The surface that the binder covered had an exposed β-strand edge, a hydrophobic patch beside it, and a neighbouring helix lined with charged side chains. It belonged to a PAS domain-containing protein from Rhodospirillales, and the binder was a 94-residue minibinder. Every structure and outcome here reflects a computed view of the interface, with nothing measured at the bench.

Target sequence: MAEYKGIERRLVFRLLDYWEKKKNGRKMPALDDIKASELGDDWDWCFLILLGDEGENATFHHVGSLIWPTDRSPLVGKEVSSCAEESLIKQATRFMPRVLELGVPVSIGGECLDGGDKLLYRSTLMPLSSDDEFVDALFGGANCRKVTNK

Starting binder: MKTLDEIMDEQYELAVELVKALAKHLGVDDLPGFYIDVEVGSSGRSLIRIKYNGKKEYKAIATDVESALKAMLASENYDGWFDDEEFDFEDDDQ

A model of the two together, with the target as the first chain:
């Protein structure tokens, strides 16, 4: 297939294209390569996770307001594993350990519950590294649509 | 009875092993360049799509690594991109 041109319609593919562009010949970009200003409106559908030394304790560094509304208890600074409630962000981070194992982007889609709503969603989770060897952060995004039950 | 979380974990593990097996079959020792997409259906079956460098896409309904790999390789001459419309819920807003 010829190189895809024009604006990507899907968030997950736009984020993957951004991630691919930012890696610039490396295996993956660094956290500092991810710029909110470059992502524009998509930033509100993005999130960032920091990993501790040796991969311990993943914590939220940014969570977009369209993934986690601002009237909920903030997630930034909290451990990813502490999010027990069914939510878009919980589903978007479910495969974090496997992304760390593979060192490649993974997307997932399906249905989930969030705040009493049933959603159709798509999400992606992409590895980041400050030394191009060990994953030390994750770049992710998700969007969704409410589903009317029949 | 399995929970949704348990079903998703099993499907992800299958996808992990599948991408490793596919990479080995293709003679690619380094995983960077692969992209994995998992769509979990309400029936508990998953569609797994694996792209390499944005060009080829391998697709199978995943039940186990051996059968999924065989199905993907049987369609390895299938160079067409699957239409993403079934996964693009944004189109329903028109």
């Amino acid at each position: 297939m010829a190189e895809y041109k024009g604006i990507e319609r899907r968030l997950v593919f736009r984020l993957l294209d951004y991630w691919e562009k930012k890696k610039n010949g490396r295996k993956m970009p660094a956290l500092d390569d991810i710029k909110a200003s470059e992502l524009g409106d998509d930033w509100d559908w993005c999130f960032l996770i920091l990993l501790g030394d040796e991969g311990e304790n993943a914590t939220f560094h940014h969570v977009g307001s369209l993934i986690w509304p601002t009237d909920r208890s903030p997630l930034v600074g909290k451990e990813v594993s502490s999010c027990a409630e069914e939510s878009l962000i919980k589903q978007a981070t479910r495969f974090m350990p496997r992304v760390l194992e593979l060192g490649v982007p993974v997307s997932i889609g399906g249905e989930c519950l969030d705040g009493g709503d049933k959603l159709l969603y798509r999400s992606t989770l992409m590895p980041l590294s400050s030394d191009d060897e060990f994953v030390d952060a994750l770049f992710g995004g998700a969007n969704c649509r409410k589903v009317t039950n029949k | 009875m399995k929970t949704l979380d348990e079903i998703m974990d099993e499907q992800y593990e299958l996808a992990v092993e599948l991408v490793k097996a596919l990479a080995k079959h293709l003679g690619v020792d380094d995983l960077p360049g692969f992209y994995i997409d998992v769509e979990v259906g309400s029936s508990g079956r998953s569609l797994i799509r694996i792209k390499y460098n944005g060009k080829k896409e391998y697709k199978a309904i995943a039940t186990d690594v051996e059968s999924a790999l065989k199905a993907m390789l049987a369609s390895e001459n299938y160079d067409g991109w699957f239409d993403d419309e079934e996964f693009d819920f944004e189109d329903d807003d028109q």

The binder's first strand paired with the target's edge, with I36, V38 and V40 making backbone hydrogen bonds to target P105, S107 and G109. Its first helix lay against target R94, F95, R98 and L102, and its acidic tail reached target R9, R10 and R122. Each mutant carried swaps in the binder and was compared with the reference, the best design so far, which at first was the starting binder.

The first mutant combined D9->E, V40->A, E86->Q and D88->F. D9 had formed a salt bridge with target R94, and V40 had paired with target G109. Binder E86 had no lasting partner, while D88 grazed target R9, R10 and R122. Against the target, these swaps made for a worse predicted binder. No reliable pose emerged, and the loss could not be assigned to any one swap.

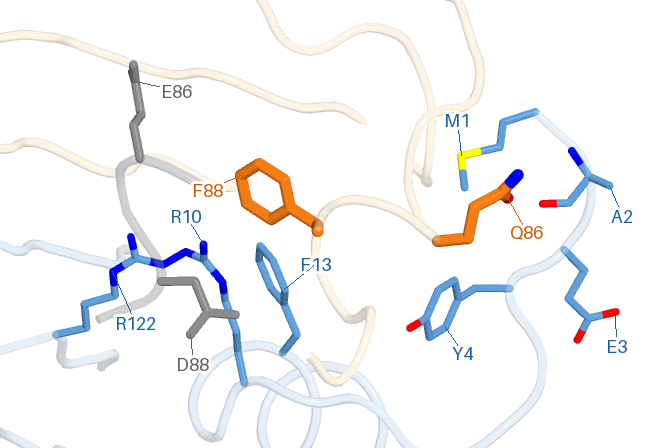
D88->F and E86->Q near target R10, F13 and R122, with old side chains in gray, new ones in orange and target residues in blue. Here and below, any dashes link polar atoms that lie close in one sampled model; the discussion ignores those that don't recur across predictions.

The second mutant carried D5->Y, F34->L, F87->L and D92->N. D5 had bridged to target R94, F34 had brushed target V104 and P105, F87 had rested on target R122, and D92 had no regular contact. With these swaps, the binder was predicted to bind less tightly. Its placement was too uncertain to show why.

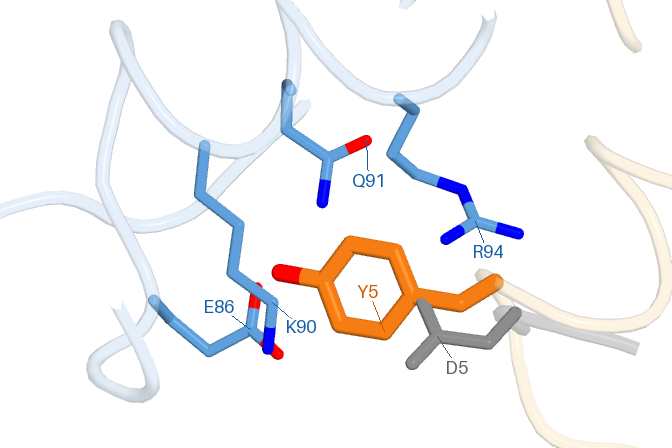
D5->Y beside target E86, K90, Q91 and R94.

Next came Y12->R, F87->W, D88->G and D92->E. Y12 had packed against target F95, R98 and V106, and F87 against target R122, while the two aspartates touched little or nothing. Compared with the reference, the set was predicted to reduce affinity, and it gave no dependable pose. An arginine on a hydrophobic patch beside target R98 was a plausible liability, though it was not tested alone.

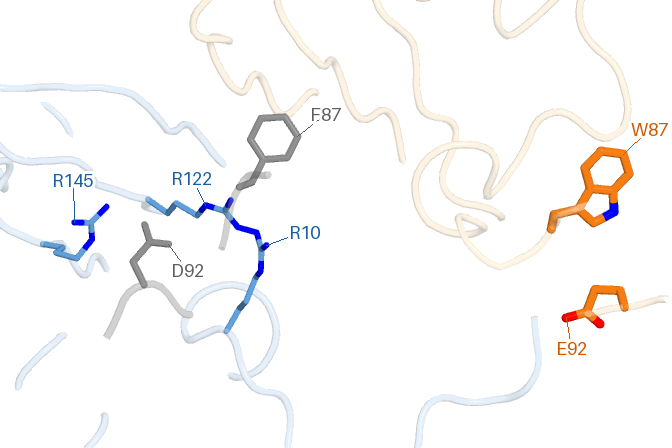
F87->W and D92->E with target R10, R122 and R145.

D88->Q changed a single tail residue that had only skimmed target R9, R10 and R122. The swap made for an essentially unchanged binder in the prediction. Q88 found no steady partner. Elsewhere, binder R49 came to rest on target F13, and binder K20 lost its salt bridge with target E101. The charge at position 88 seemed dispensable, and the reference was kept.

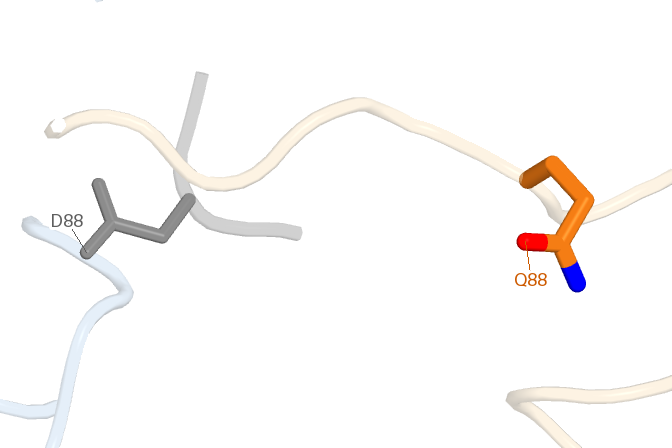
D88->Q, with no target residue near enough to be drawn.

E13->K reversed the charge of a helix residue that had formed a salt bridge with target R98. With this swap, the modelled binder appeared to bind less tightly. It could not be placed with confidence, but the likely reason was electrostatic: a lysine facing an arginine would replace attraction with repulsion.

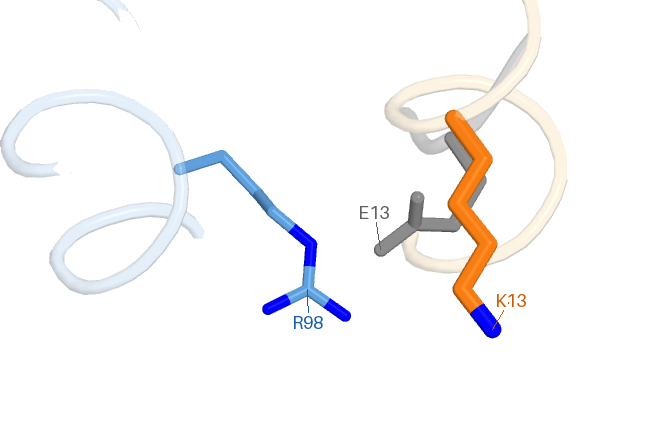
E13->K next to target R98.

F89->L replaced a tail ring that had lain across target L120, Y121, R122, N143, C144 and R145. Relative to the reference, the swap was predicted to roughly preserve affinity, and it was not carried forward. L89 kept no steady contact at all. Extensive packing by a presumably mobile tail could therefore be worth less than it looked.

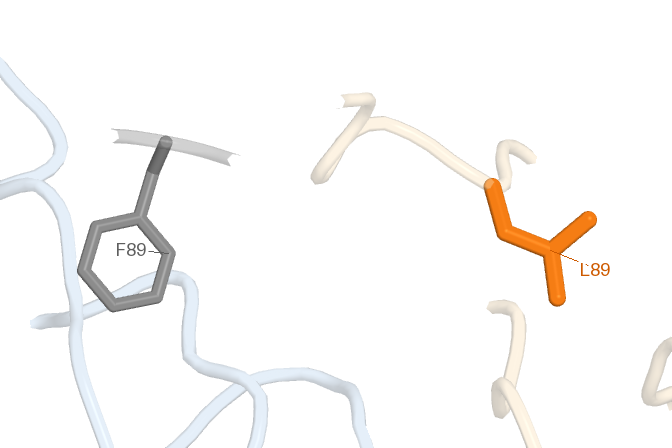
F89->L, with no target residue within drawing range.

Another mutant joined V38->N, D84->S, F87->W and E90->N. V38 had paired with the backbone of target S107 and G109, and the three tail residues had hydrogen-bonded to target R10, R122 and N143, respectively. Together the swaps made for a poorer computed binder, without a trustworthy pose. Asparagine generally suits a β-strand less well than valine, but its effect could not be separated from the tail changes.

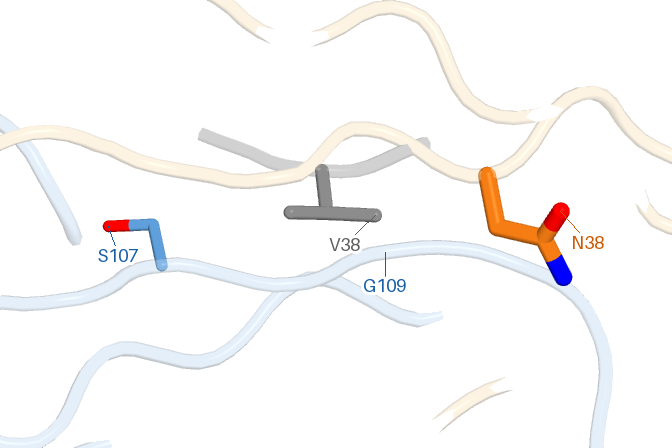
V38->N alongside target S107 and G109.

D9->S, E13->Y, Y35->L and V38->T altered the helix and strand together. D9 and E13 had bridged to target R94 and R98. Y35 had packed against target F13, L16 and P105 and hydrogen-bonded to target S107, while V38 took part in the strand pairing. With these swaps, the binder was expected to hold the target less tightly. No clear pose remained. Removing both acids and the tyrosine ring probably cost several interactions at once, in unknown proportions.

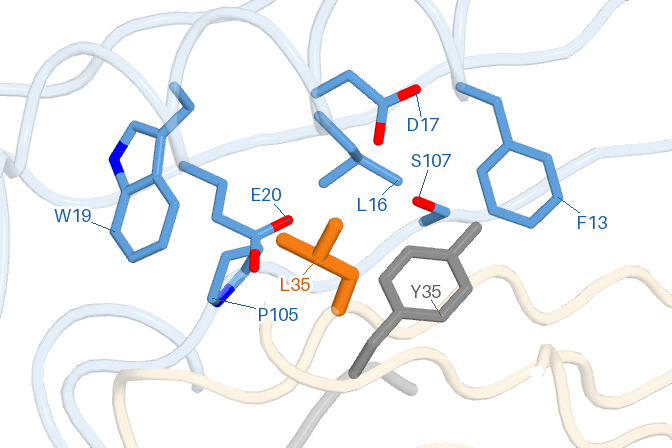
Y35->L among target F13, L16, P105 and S107.

D37->L put a hydrophobic side chain at a strand position that had leaned on target S107. Compared with the reference, it was predicted to lower affinity. The complex was too uncertain for new contacts to be read. A small polar residue may have suited the neighbouring serine better, although the original contact did little to explain the loss.

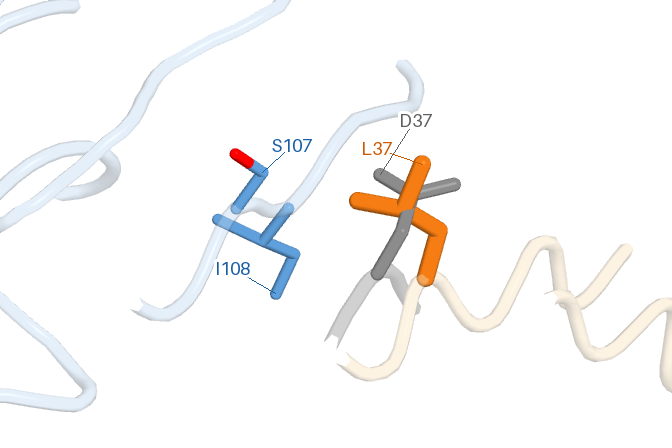
D37->L beside target S107 and I108.

Y12->D exchanged the ring that had covered target F95, R98 and V106 for a short acid. Against the target, this made for a weaker predicted binder, with no settled pose. Burying a carboxylate against phenylalanine and valine means stripping away its water, a cost that the nearby arginine apparently could not repay.

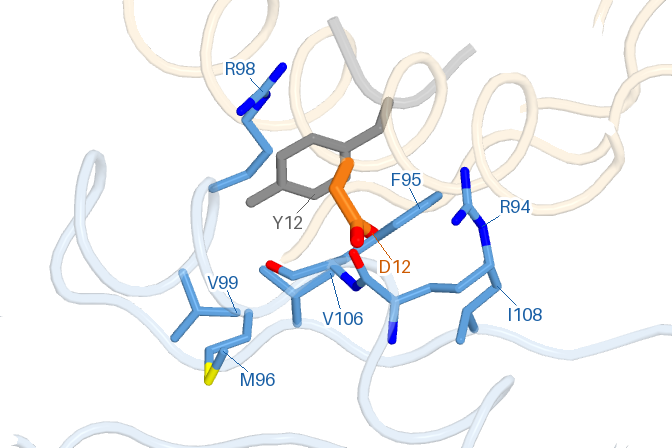
D12 from the Y12->D swap, with target F95, R98, V106 and I108.

The next mutant held D5->K, E39->D, E86->K and F89->G. D5 had bridged to target R94 while sitting near the like charge of target E86. E39 had grazed target G109, binder E86 had no stable partner, and F89 had covered the region around target R122. With these swaps, the binder appeared in the calculation to bind less tightly, and its position became unclear. Added positive charge near target arginines was one possible cause.

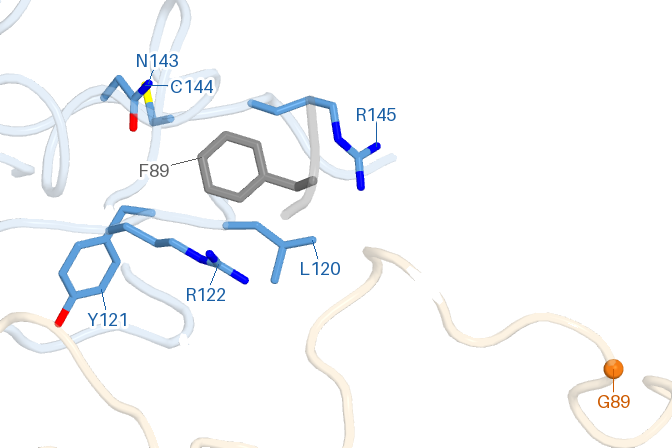
F89->G with target L120, Y121, R122, N143, C144 and R145.

F34->V shortened a strand residue that had made only glancing contact with target V104 and P105. Set against the reference, the swap was predicted to reduce affinity, and no credible pose was found. Such light contact did not explain the result. The ring may instead have supported the binder's own fold.

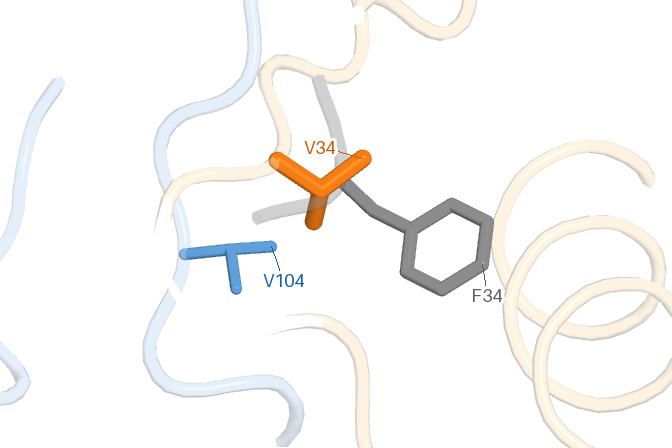
F34->V near target V104.

D5->E lengthened the acid that had engaged target R94 through packing, a salt bridge and a backbone hydrogen bond. It made for a binder of about the same predicted strength, so the reference stood. E5 merely brushed target R94, and binder P32 lost contact with target K27. The interactions of D5 seemed expendable, perhaps because binder D9 engaged the same arginine.

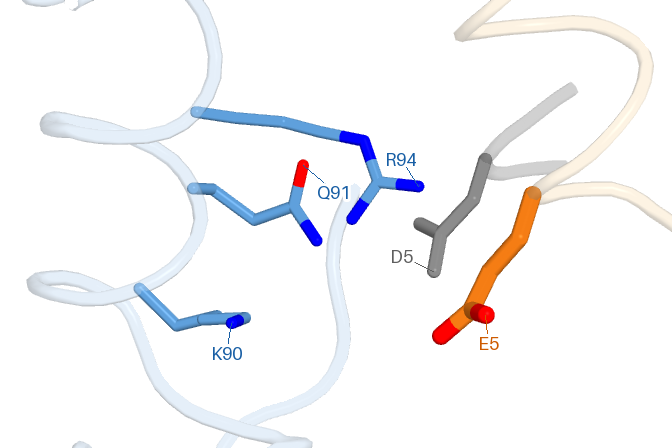
D5->E with target K90, Q91 and R94.

D5->E and F34->V were then combined with D84->G and E90->F. D5 had contacted target R94, F34 had skimmed target V104 and P105, and D84 and E90 had hydrogen-bonded to target R10 and N143. With all four swaps, the binder was predicted to bind more loosely, and it lacked a convincing pose. F34->V had been harmful alone and could have sufficed, leaving the effect of the tail swaps unknown.

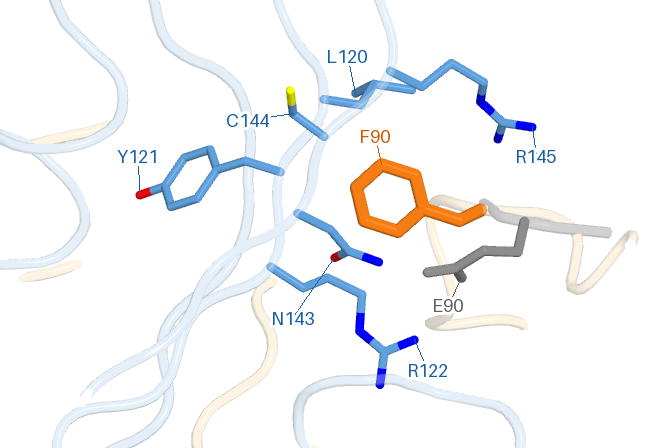
E90->F near target L120, R122, N143 and R145.

L31->F enlarged a loop residue that had rested on target L102. Compared with the reference, it was expected to leave affinity about level, and it was not retained. F31 still met target L102 in a shifted pose, where binder I36 gained contact with target V104 and binder F89 left target N143 and C144. The site appeared to accept either hydrophobic side chain.

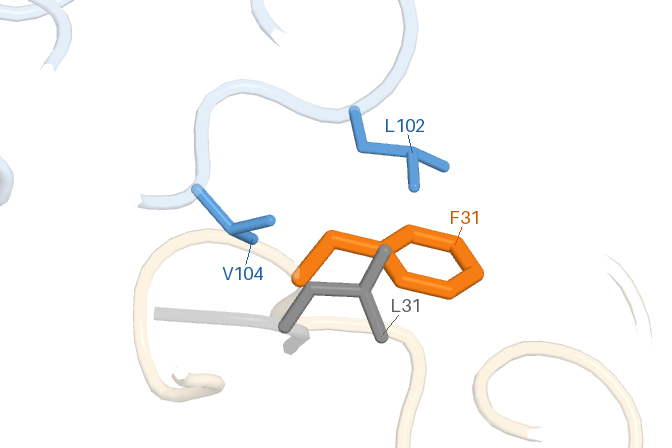
L31->F against target L102 and V104.

Y12->M placed a methionine where the tyrosine had packed against target F95, R98 and V106. Against the target, this made for a far better predicted binder, which became the new reference. M12 kept target F95 and V106 but no longer leaned on target R98. The pose shifted: binder D5 gained a hydrogen bond to target Q91, while binder Y35 and I36 lost their packing against target F13 and V106, respectively. A flexible, nonpolar chain probably fitted the patch better than a rigid ring with a hydroxyl. That reading also agreed with the losses seen for aspartate alone and for arginine in combination.

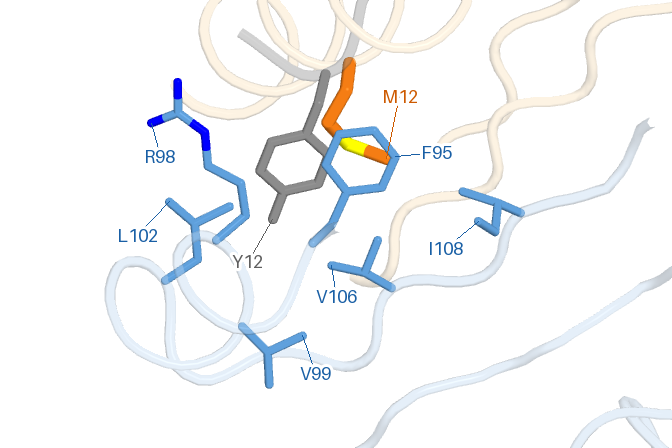
Y12->M among target F95, R98, V99, L102, V106 and I108.

On the M12 background came E57->R, A68->G, F82->E and D83->S. E57, in the third strand, and A68, in the second helix, had no lasting target contact. F82 had grazed target F13, and D83 target R9. With these swaps, the binder was predicted to bind more tightly, and all four passed into the reference. The pose shifted again, and E82 lightly touched target I7 and E8, while R57, G68 and S83 had no steady partners. These contacts did not account for the gain, and no single swap could be credited.

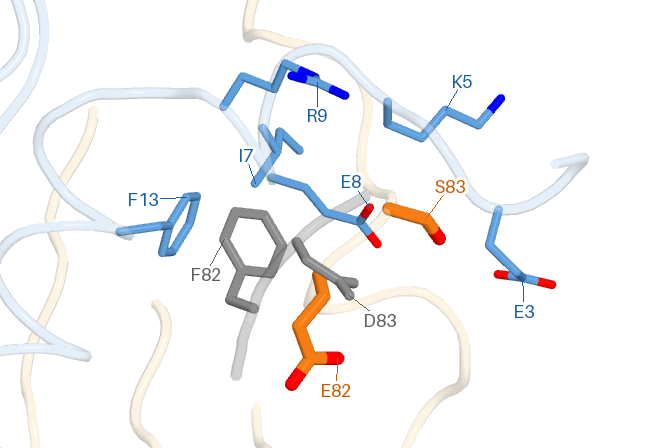
D83->S and F82->E near target I7, E8, R9 and F13.

P32->D introduced an acid at a loop position that had rested against target K27. Relative to the updated reference, it was predicted to keep affinity much the same, and it was not adopted. D32 still packed against the lysine without forming a salt bridge. Opposite charges on an exposed surface often gain little from proximity, which may have been the case here.

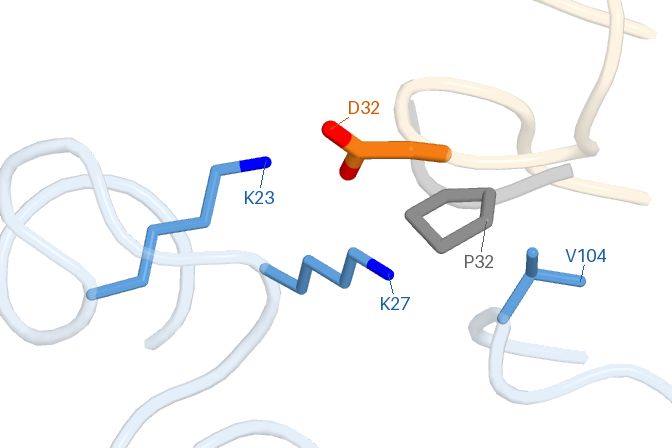
P32->D with target K23, K27 and V104.

The best design overall carried Y12->M, E57->R, A68->G, F82->E and D83->S. It was predicted to be a far better binder than the start, with a confidently modelled interface.

Final binder: MKTLDEIMDEQMELAVELVKALAKHLGVDDLPGFYIDVEVGSSGRSLIRIKYNGKKRYKAIATDVESGLKAMLASENYDGWESDEEFDFEDDDQ

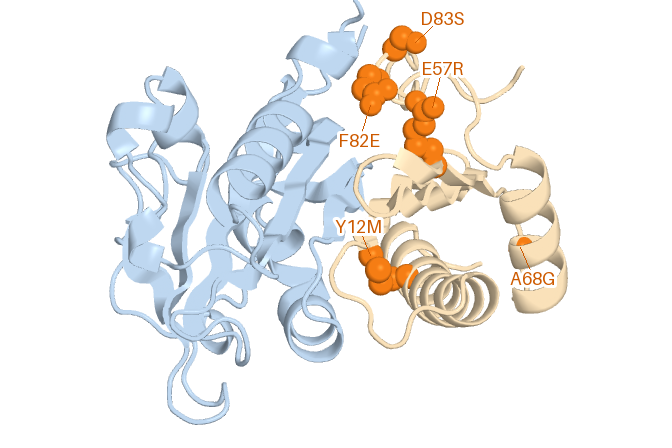
The whole final complex, with the target in pale blue, the binder in pale orange and the side chains that differ from the start as orange spheres.

Taken together, the predictions favored a binder that paired with the target's strand edge and covered the adjacent hydrophobic patch. Binder I36, V38 and V40 supplied the backbone pairing, which suggested keeping strand-forming residues there, and Y35 added packing against target L16 and a hydrogen bond to target S107. The clearest preference was for flexible, nonpolar methionine at binder position 12, against target F95 and V106. Binder M8, V16 and L31 extended that cover, with phenylalanine tolerated at position 31.

Around this core, the favored designs set acids against the target's arginines, with binder E13 facing target R98 and binder D5 and D9 facing target R94. In the final design, binder E39 and E86 also bridged to target R122, and binder E90 to target R145, although the worth of these contacts was never isolated. The tail tolerated single swaps at positions 88 and 89. The predictions argued against an acid at binder position 12, a positive charge at 13, trimming F34 to valine and replacing D37 with leucine, each of which lowered the expected affinity on its own.